A Nanobody Series Against a Bacterial Transcriptional Regulator

A loop glutamate, just beyond the end of a helix, was the most distinctive residue of the site on the target, a bacterial transcriptional regulator. All structures and changes in binding described here were computed, and none was measured.

Target sequence: MTKEDAGSPPAGEGEKTPLIEYPSVYTFKVMGAQGAGFVEHVRELFKRFLGTELSPDSIREQPSSKGKYVSLSVSVYLLSEEQRRAIYDGLHKDERVIYYL

Starting nanobody (VHH): EVQLLESGGGLVQPGGSLRLSCAASGFTLGDDKMSWVRQAPGKGPEWVSGISRRGKFTYYADSVQGRFTISRDNSKNTLYLQMNSLRAEDTAVYYCARGQPPPEVLTESPFGLLRRGQGTLVTVSS

A model of the two together, with the target as the first chain:
């Protein structure tokens, strides 16, 4: 599991994590530099993960307080735990993704 | 065992330069984003700079933008920080860290979640 890498959600917190029931809506948090097509980059990245385009409503932006970075909330209808893990692996490997949850 | 060893710190006059190195062992540096963080005496930790896995993208805190340059040599498993135009407020212990914390203070930096070395002291004083 790549969750121990920087920017990954912690694993093994002191409370047992509920089993995710699939299919379900899951929200990924993805941070990058503001501007320069980062939203479009993330949209294309998730298109590759999922095999289909996200709807326009699937991504919500929140710029940082200083405006230099942006956090994207990417809502995805996940079909399996394997899919969730593959998405996190892809986020970890991406050169433009600064941080993810 | 994963280890990070920082070196290159020292005493330097304002306006001077230093180059910090971070030697990684126990993991492949090229598999991870890397960062520099610092902690000034009596202050909390501060993120300084970050770099993508292959080095294509670099990021800097506003306080060091234009003066510091992060780089990596994945073939040597080593991370670098070139520090130019040093100021007294740059005085701190500098740590290299595996991963990238959130680059702005929207939330508390997860400094304790980063795997980092023992640090190297940089003192900028006339």
């Amino acid at each position: 599991m790549t969750k121990e890498d920087a920017g990954s959600p912690p694993a093994g917190e002191g409370e047992k994590t509920p089993l995710i029931e699939y299919p379900s809506v899951y929200t990924f948090k993805v941070m990058g530099a503001q501007g320069a097509g980062f939203v479009e980059h993330v949209r294309e990245l998730f298109k590759r993960f999922l095999g289909t385009e996200l709807s326009p409503d699937s991504i919500r932006e929140q710029p940082s307080s200083k405006g230099k970075y942006v956090s994207l909330s990417v809502s995805v209808y996940l079909l399996s735990e394997e899919q969730r893990r593959a998405i996190y692996d892809g986020l970890h490997k991406d050169e433009r993704v600064i941080y993810y949850l | 065992e994963v280890q990070l060893l920082e070196s290159g710190g020292g005493l330097v006059q304002p306006g001077g330069s230093l180059r910090l190195s971070c030697a990684a062992s126990g993991f492949t540096l090229g598999d991870d984003k890397m960062s520099w963080v610092r902690q000034a005496p009596g202050k909390g930790p501060e993120w300084v700079s970050g770099i993508s896995r292959r080095g294509k993208f670099t990021y800097y805190a506003d306080s060091v933008q234009g003066r510091f340059t992060i780089s990596r040599d994945n073939s040597k498993n080593t991370l670098y920080l070139q520090m130019n135009s040093l100021r007294a407020e740059d005085t701190a212990v500098y740590y290299c860290a595996r991963g990238q914390p959130p680059p702005e203070v929207l939330t508390e930096s997860p400094f304790g979640l980063l795997r980092r070395g023992q640090g190297t002291l940089v003192t900028v004083s006339s």

Numbering is sequential along each chain and follows no antibody scheme. The glutamate, target Glu95, was surrounded by the binder's second complementarity-determining region (CDR2). CDR1 met the neighbouring helix end, while CDR3 lay against strand residues including target Met31, Tyr69 and Tyr99. Every mutation was made in the binder, on the current lead, and was carried forward only where stated.

Round 1. Arginine 54 to lysine in CDR2, with arginine 115 to serine in CDR3, left predicted binding essentially unchanged. Lys54 kept the backbone hydrogen bond and packing with target Glu95 but lost the salt bridge, and Ser115 gave up a marginal contact with target Glu4. The salt bridge therefore appeared dispensable.

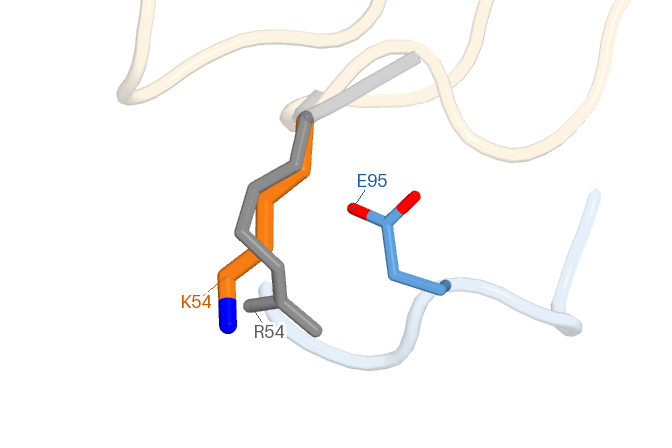
Arginine 54 to lysine beside target Glu95, with the old side chain gray, the new one orange and the target blue. These views use one predicted model apiece and draw its polar contacts as dashes; the text follows the consensus of the predictions, so the two can differ.

Round 2. Aspartate 32 to isoleucine in CDR1 and proline 103 to asparagine in CDR3 ranked worse, and the variant could not be placed reliably. Asp32 had only grazed the target, whereas Pro103 had rested against target Met31, Tyr69 and Ile98. A polar amide may have suited that hydrophobic patch poorly, although neither mutation was tested alone.

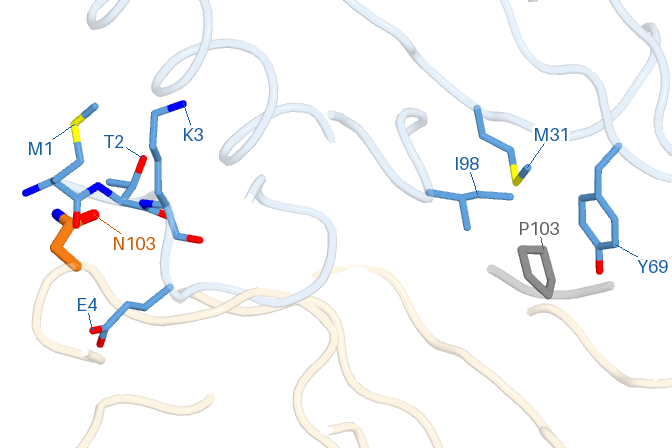
Proline 103 to asparagine, overlaid on the earlier pose near target Met31, Tyr69 and Ile98.

Round 3. With lysine 56 to arginine and phenylalanine 57 to histidine, both in CDR2, the binder underperformed in silico. No dependable pose emerged. Lys56 had scarcely reached target Glu95, but Phe57 had covered both Glu95 and Arg96, packing that a smaller, more polar ring might not reproduce.

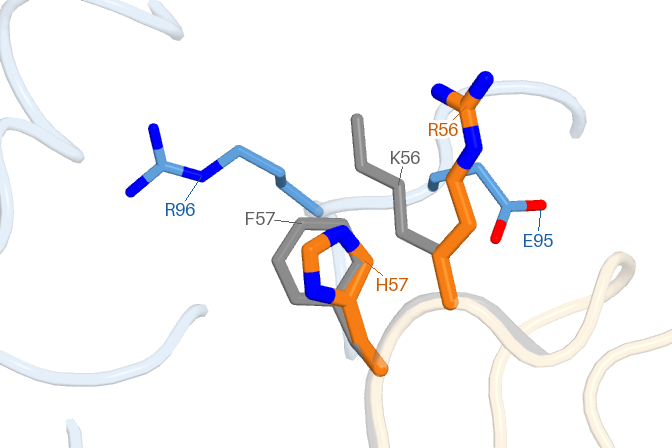
Phenylalanine 57 to histidine and lysine 56 to arginine, overlaid near target Glu95 and Arg96.

Round 4. Proline 102 to tryptophan and glutamate 104 to tryptophan reduced predicted binding and left the pose uncertain. In CDR3, Pro102 had contacted target Tyr99, while Glu104 had hydrogen-bonded to target Ser64 and lain against Lys66 and Tyr69. Two bulky indoles were perhaps too much for this space.

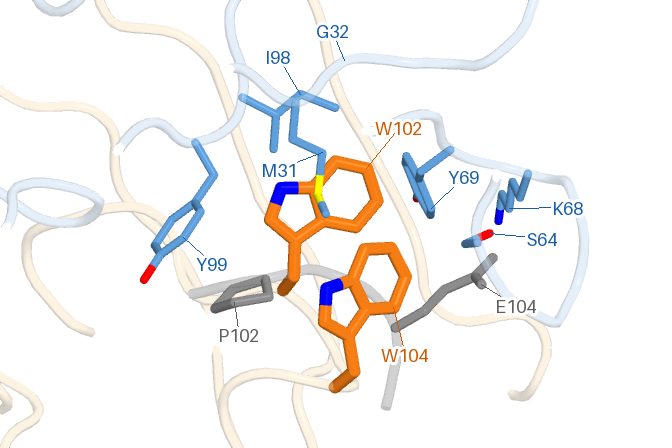
Proline 102 and glutamate 104, each to tryptophan, overlaid near target Ser64, Tyr69 and Tyr99.

Round 5. The pairing of serine 52 to asparagine in CDR2 with proline 102 to serine ranked lower, without a reliable complex. Ser52 had hydrogen-bonded to target Glu95 and Pro102 had leaned on target Tyr99, so a disturbance in either loop could have been responsible.

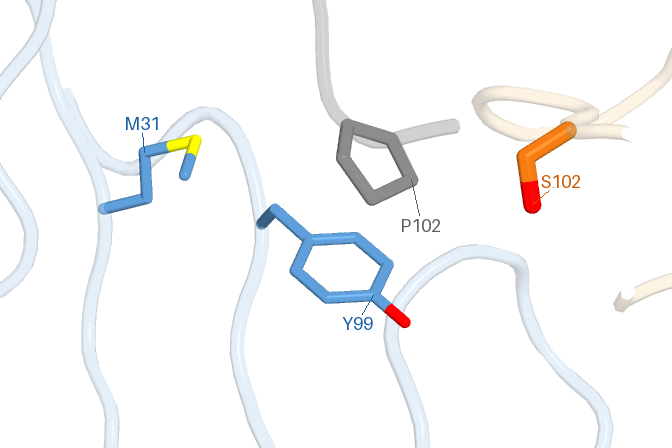
Proline 102 to serine, overlaid near target Met31 and Tyr99.

Round 6. Serine 52 to threonine and glycine 55 to glutamine ranked worse, and the binding geometry was unresolved. Both mutations added bulk around target Glu95, which Ser52 had hydrogen-bonded and Gly55 had brushed, possibly distorting the CDR2 turn.

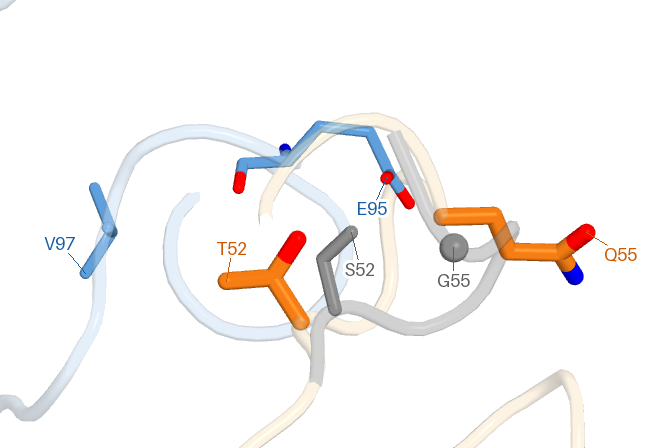
Serine 52 to threonine and glycine 55 to glutamine, overlaid near target Glu95 and Val97.

Round 7. After aspartate 31 to histidine in CDR1 and lysine 56 to tyrosine, the design ranked about the same. His31 retained the hydrogen bond to target His92, which used the binder's backbone and so needed no particular side chain. Tyr56 gained packing and a backbone hydrogen bond with target Glu95, without evident net benefit.

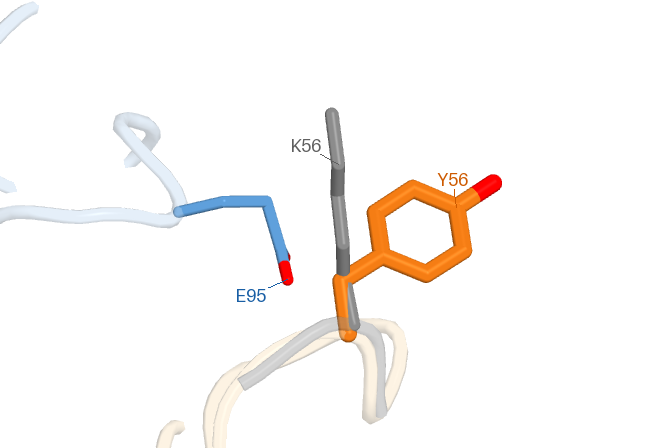
Lysine 56 to tyrosine beside target Glu95.

Round 8. Glycine 55 to isoleucine, made alone, underperformed in silico and gave no trustworthy pose. The glycine's faint contact with target Glu95 did not explain the loss. Glycine permits backbone angles that other residues resist, and the turn may have needed that freedom, consistent with round 6.

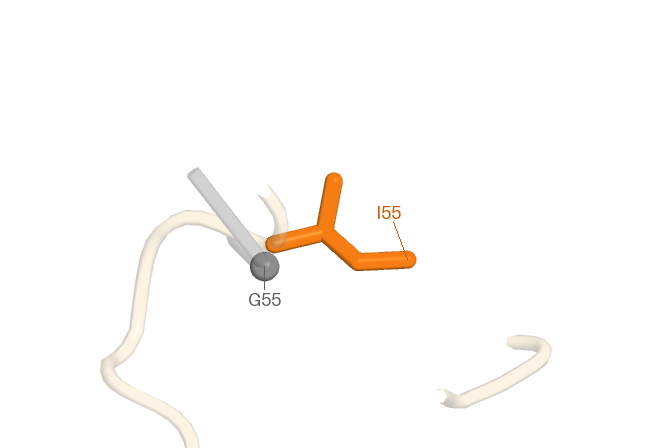
Glycine 55 to isoleucine on the earlier pose, with no target residue close enough to draw.

Round 9. Glycine 112 to leucine and arginine 115 to serine, both in CDR3, ranked lower, with no settled placement. Gly112 had made no stable target contact and Arg115 almost none, so the contacts offered no explanation. Because Ser115 had been tolerated in round 1, the leucine was the likelier cause.

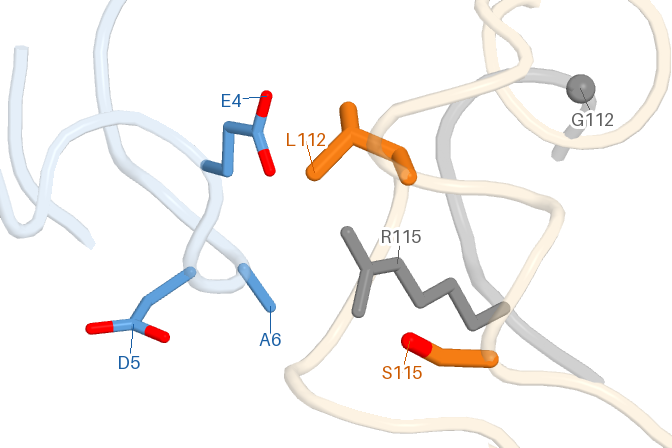
Glycine 112 to leucine and arginine 115 to serine, overlaid near target Glu4, Asp5 and Ala6.

Round 10. Arginine 54 to serine, with leucine 113 to arginine in CDR3, improved predicted binding, and this variant became the current lead. Ser54 kept the backbone hydrogen bond to target Glu95 and replaced the salt bridge and packing with a hydroxyl hydrogen bond. Arg113 reached the acidic target Asp5, whereas leucine had had no steady partner. Either change could have supplied the gain.

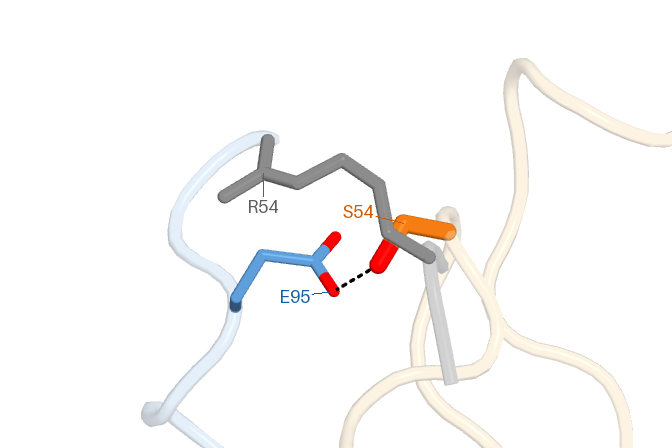
Arginine 54 to serine beside target Glu95.

Round 11. Lysine 33 to aspartate in CDR1 and proline 102 to tyrosine ranked far worse, and no credible pose remained. Lys33 had hydrogen-bonded to the backbone of target His92, Asp94 and Val97 and lain against Ile98. Aspartate cannot donate those bonds and would probably repel the carbonyl oxygens, though replacing Pro102 beside target Tyr99 may also have contributed.

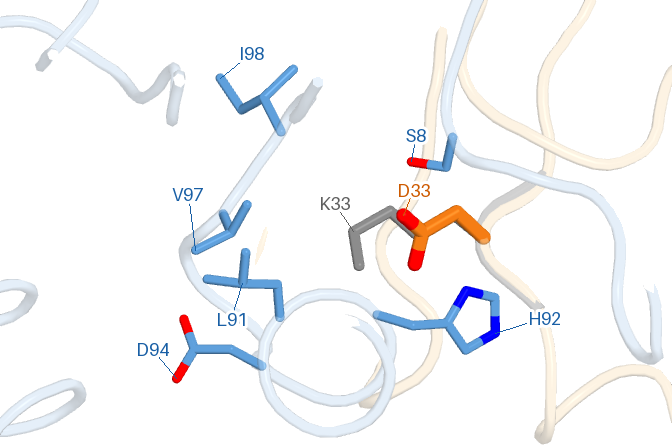
Lysine 33 to aspartate, overlaid near target His92, Asp94, Val97 and Ile98.

Round 12. Lysine 33 to arginine outperformed the current lead in silico and was carried forward. Arg33 kept the lysine's hydrogen bonds, added one to the backbone of target Leu91, and packed against His92 instead of Ile98. The pose shifted, and binder Asp62 in the framework gained a salt bridge with target Lys66. The broad guanidinium group, with its several donors, plausibly matched the carbonyls at the helix end better than a single amine.

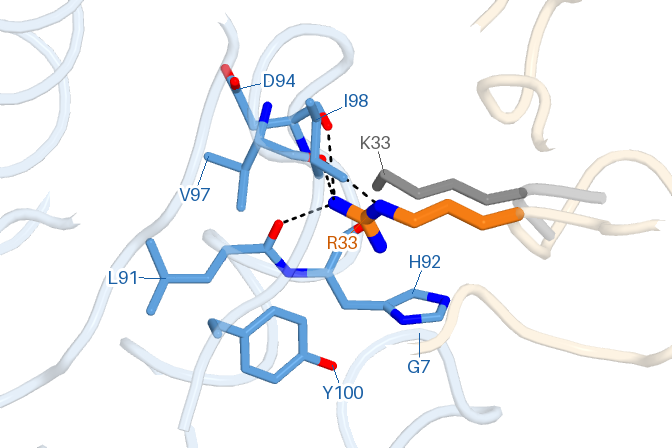
Lysine 33 to arginine among target Leu91, His92, Asp94 and Val97.

Round 13. Proline 102 to valine sharply reduced predicted binding, leaving the binder without a reliable pose. Proline had sat against target Tyr99, and a similarly sized hydrophobic residue proved no substitute. Valine, which branches next to the backbone, may have disfavoured the local shape of CDR3.

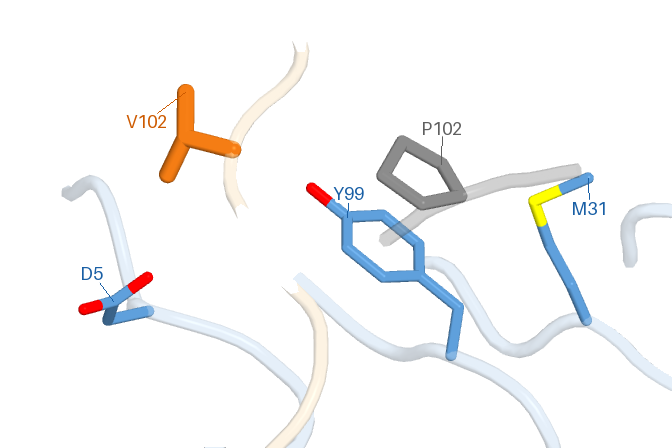
Proline 102 to valine, overlaid near target Asp5, Met31 and Tyr99.

Round 14. A variant carrying proline 103 to leucine and glutamate 104 to lysine ranked far lower and could not be positioned with confidence. Leucine may have fitted poorly where Pro103 met target Met31, Tyr69 and Ile98, while lysine reversed the charge of a side chain that had hydrogen-bonded to target Ser64. Their effects could not be separated.

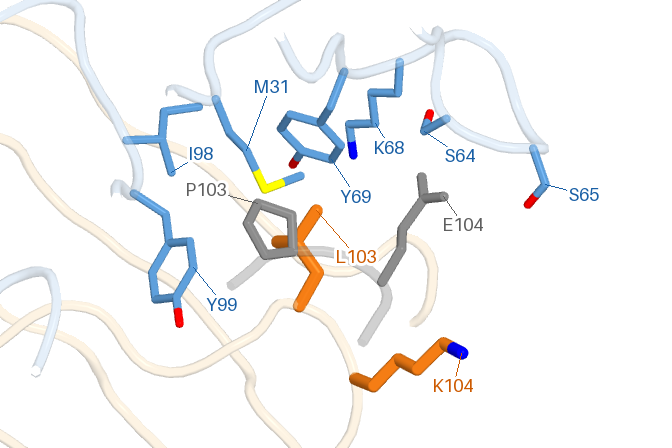
Proline 103 to leucine and glutamate 104 to lysine, overlaid near target Met31, Ser64, Tyr69 and Ile98.

Round 15. Serine 52 to histidine and arginine 53 to glutamine underperformed by a wide margin in silico, with the pose undetermined. Both original residues had hydrogen-bonded to target Glu95, and Arg53 had also packed against target Lys93 and bonded to its backbone. Histidine may have crowded the glutamate, and the shorter glutamine may have fallen short of the lysine.

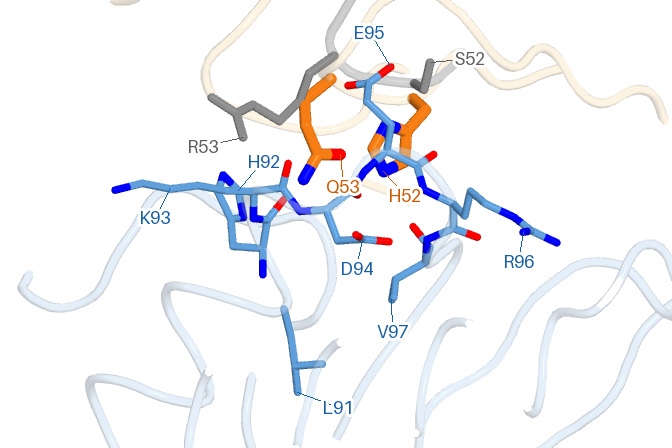
Serine 52 to histidine and arginine 53 to glutamine, overlaid near target Lys93 and Glu95.

Round 16. With serine 54 to asparagine and proline 103 to isoleucine, predicted binding was greatly reduced and the complex poorly defined. Ser54 had hydrogen-bonded to target Glu95, and Pro103 had occupied the hydrophobic patch. Since position 54 had accommodated arginine, lysine and serine, suspicion fell mainly on the loss of proline.

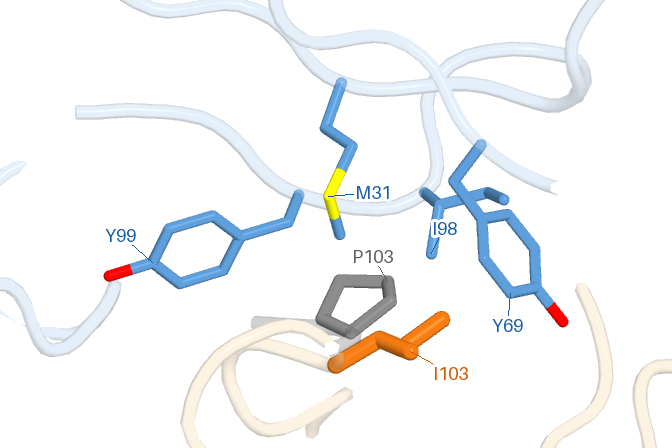
Proline 103 to isoleucine beside target Met31, Tyr69, Ile98 and Tyr99.

Round 17. Arginine 33 to serine, with proline 101 to aspartate in CDR3, ranked far worse and yielded no convincing pose. Serine was probably too short to span the target carbonyls that Arg33 had engaged. Pro101 had only skimmed target Tyr99, but might have helped shape its own loop.

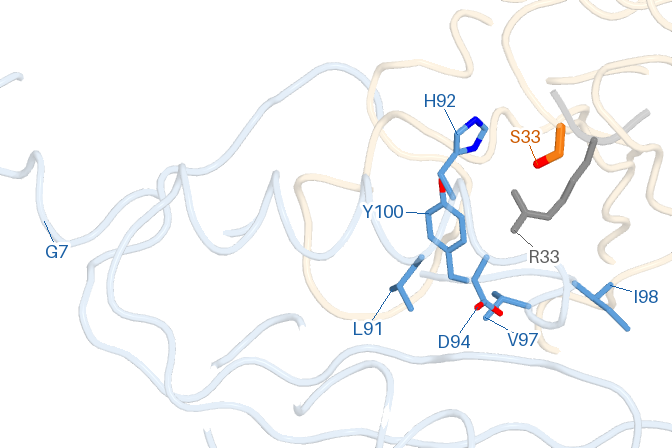
Arginine 33 to serine near target Leu91, His92, Asp94 and Val97.

Round 18. Proline 102 to aspartate and glycine 112 to glutamate ranked better, and both entered the current lead. Asp102 lay against target Tyr99 as proline had, and Glu112, like glycine, found no lasting partner. The contacts did not account for the gain, but proline was evidently not essential at position 102.

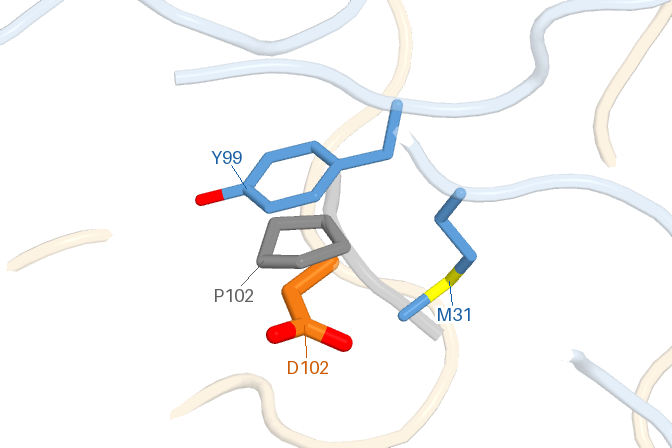
Proline 102 to aspartate beside target Met31 and Tyr99.

Round 19. Arginine 33 to threonine, with arginine 98 to lysine in CDR3, ranked far lower. Thr33 lost all steady contact with the target, while Lys98, at a previously unengaged position, merely brushed target Asp5. Loss of the Arg33 hydrogen bonds was the likelier cause, in keeping with rounds 11 and 17.

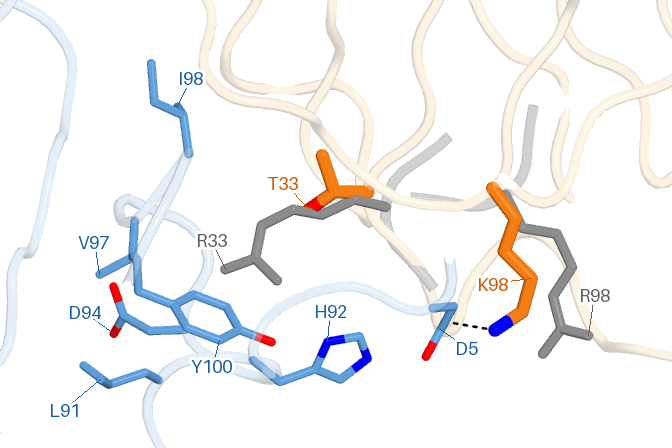
Arginine 33 to threonine and arginine 98 to lysine near target Asp5, Leu91, His92, Asp94 and Val97.

The best design overall was that of round 18, which combined Arg33, Ser54, Asp102, Glu112 and Arg113. It ranked far better than the start, and its interface was predicted with moderate confidence.

Final sequence: EVQLLESGGGLVQPGGSLRLSCAASGFTLGDDRMSWVRQAPGKGPEWVSGISRSGKFTYYADSVQGRFTISRDNSKNTLYLQMNSLRAEDTAVYYCARGQPDPEVLTESPFERLRRGQGTLVTVSS

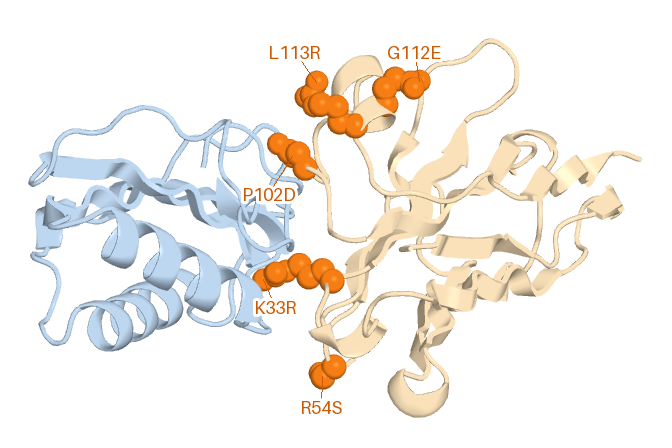
The final complex, with the target pale blue, the binder pale orange and side chains differing from the start as orange spheres.

The predictions favoured a long, cationic hydrogen-bond donor at binder position 33, arginine above lysine, facing the backbone of target Leu91, His92, Asp94 and Val97. Around target Glu95 they favoured small hydroxyl side chains at binder positions 52 and 54, supported by Arg53, Gly55 and the aromatic Phe57, with no need for a salt bridge. In CDR3, the preferred design kept Pro103 on the target's hydrophobic patch and Glu104 beside it, with aspartate or proline serving at 102. Framework Asp62 complemented target Lys66 and Lys68.

The clearest choices to avoid, each tested alone, were isoleucine at binder position 55 and valine at 102. Paired mutations also argued, less directly, against short side chains at 33, larger ones at 52 and replacement of Pro103.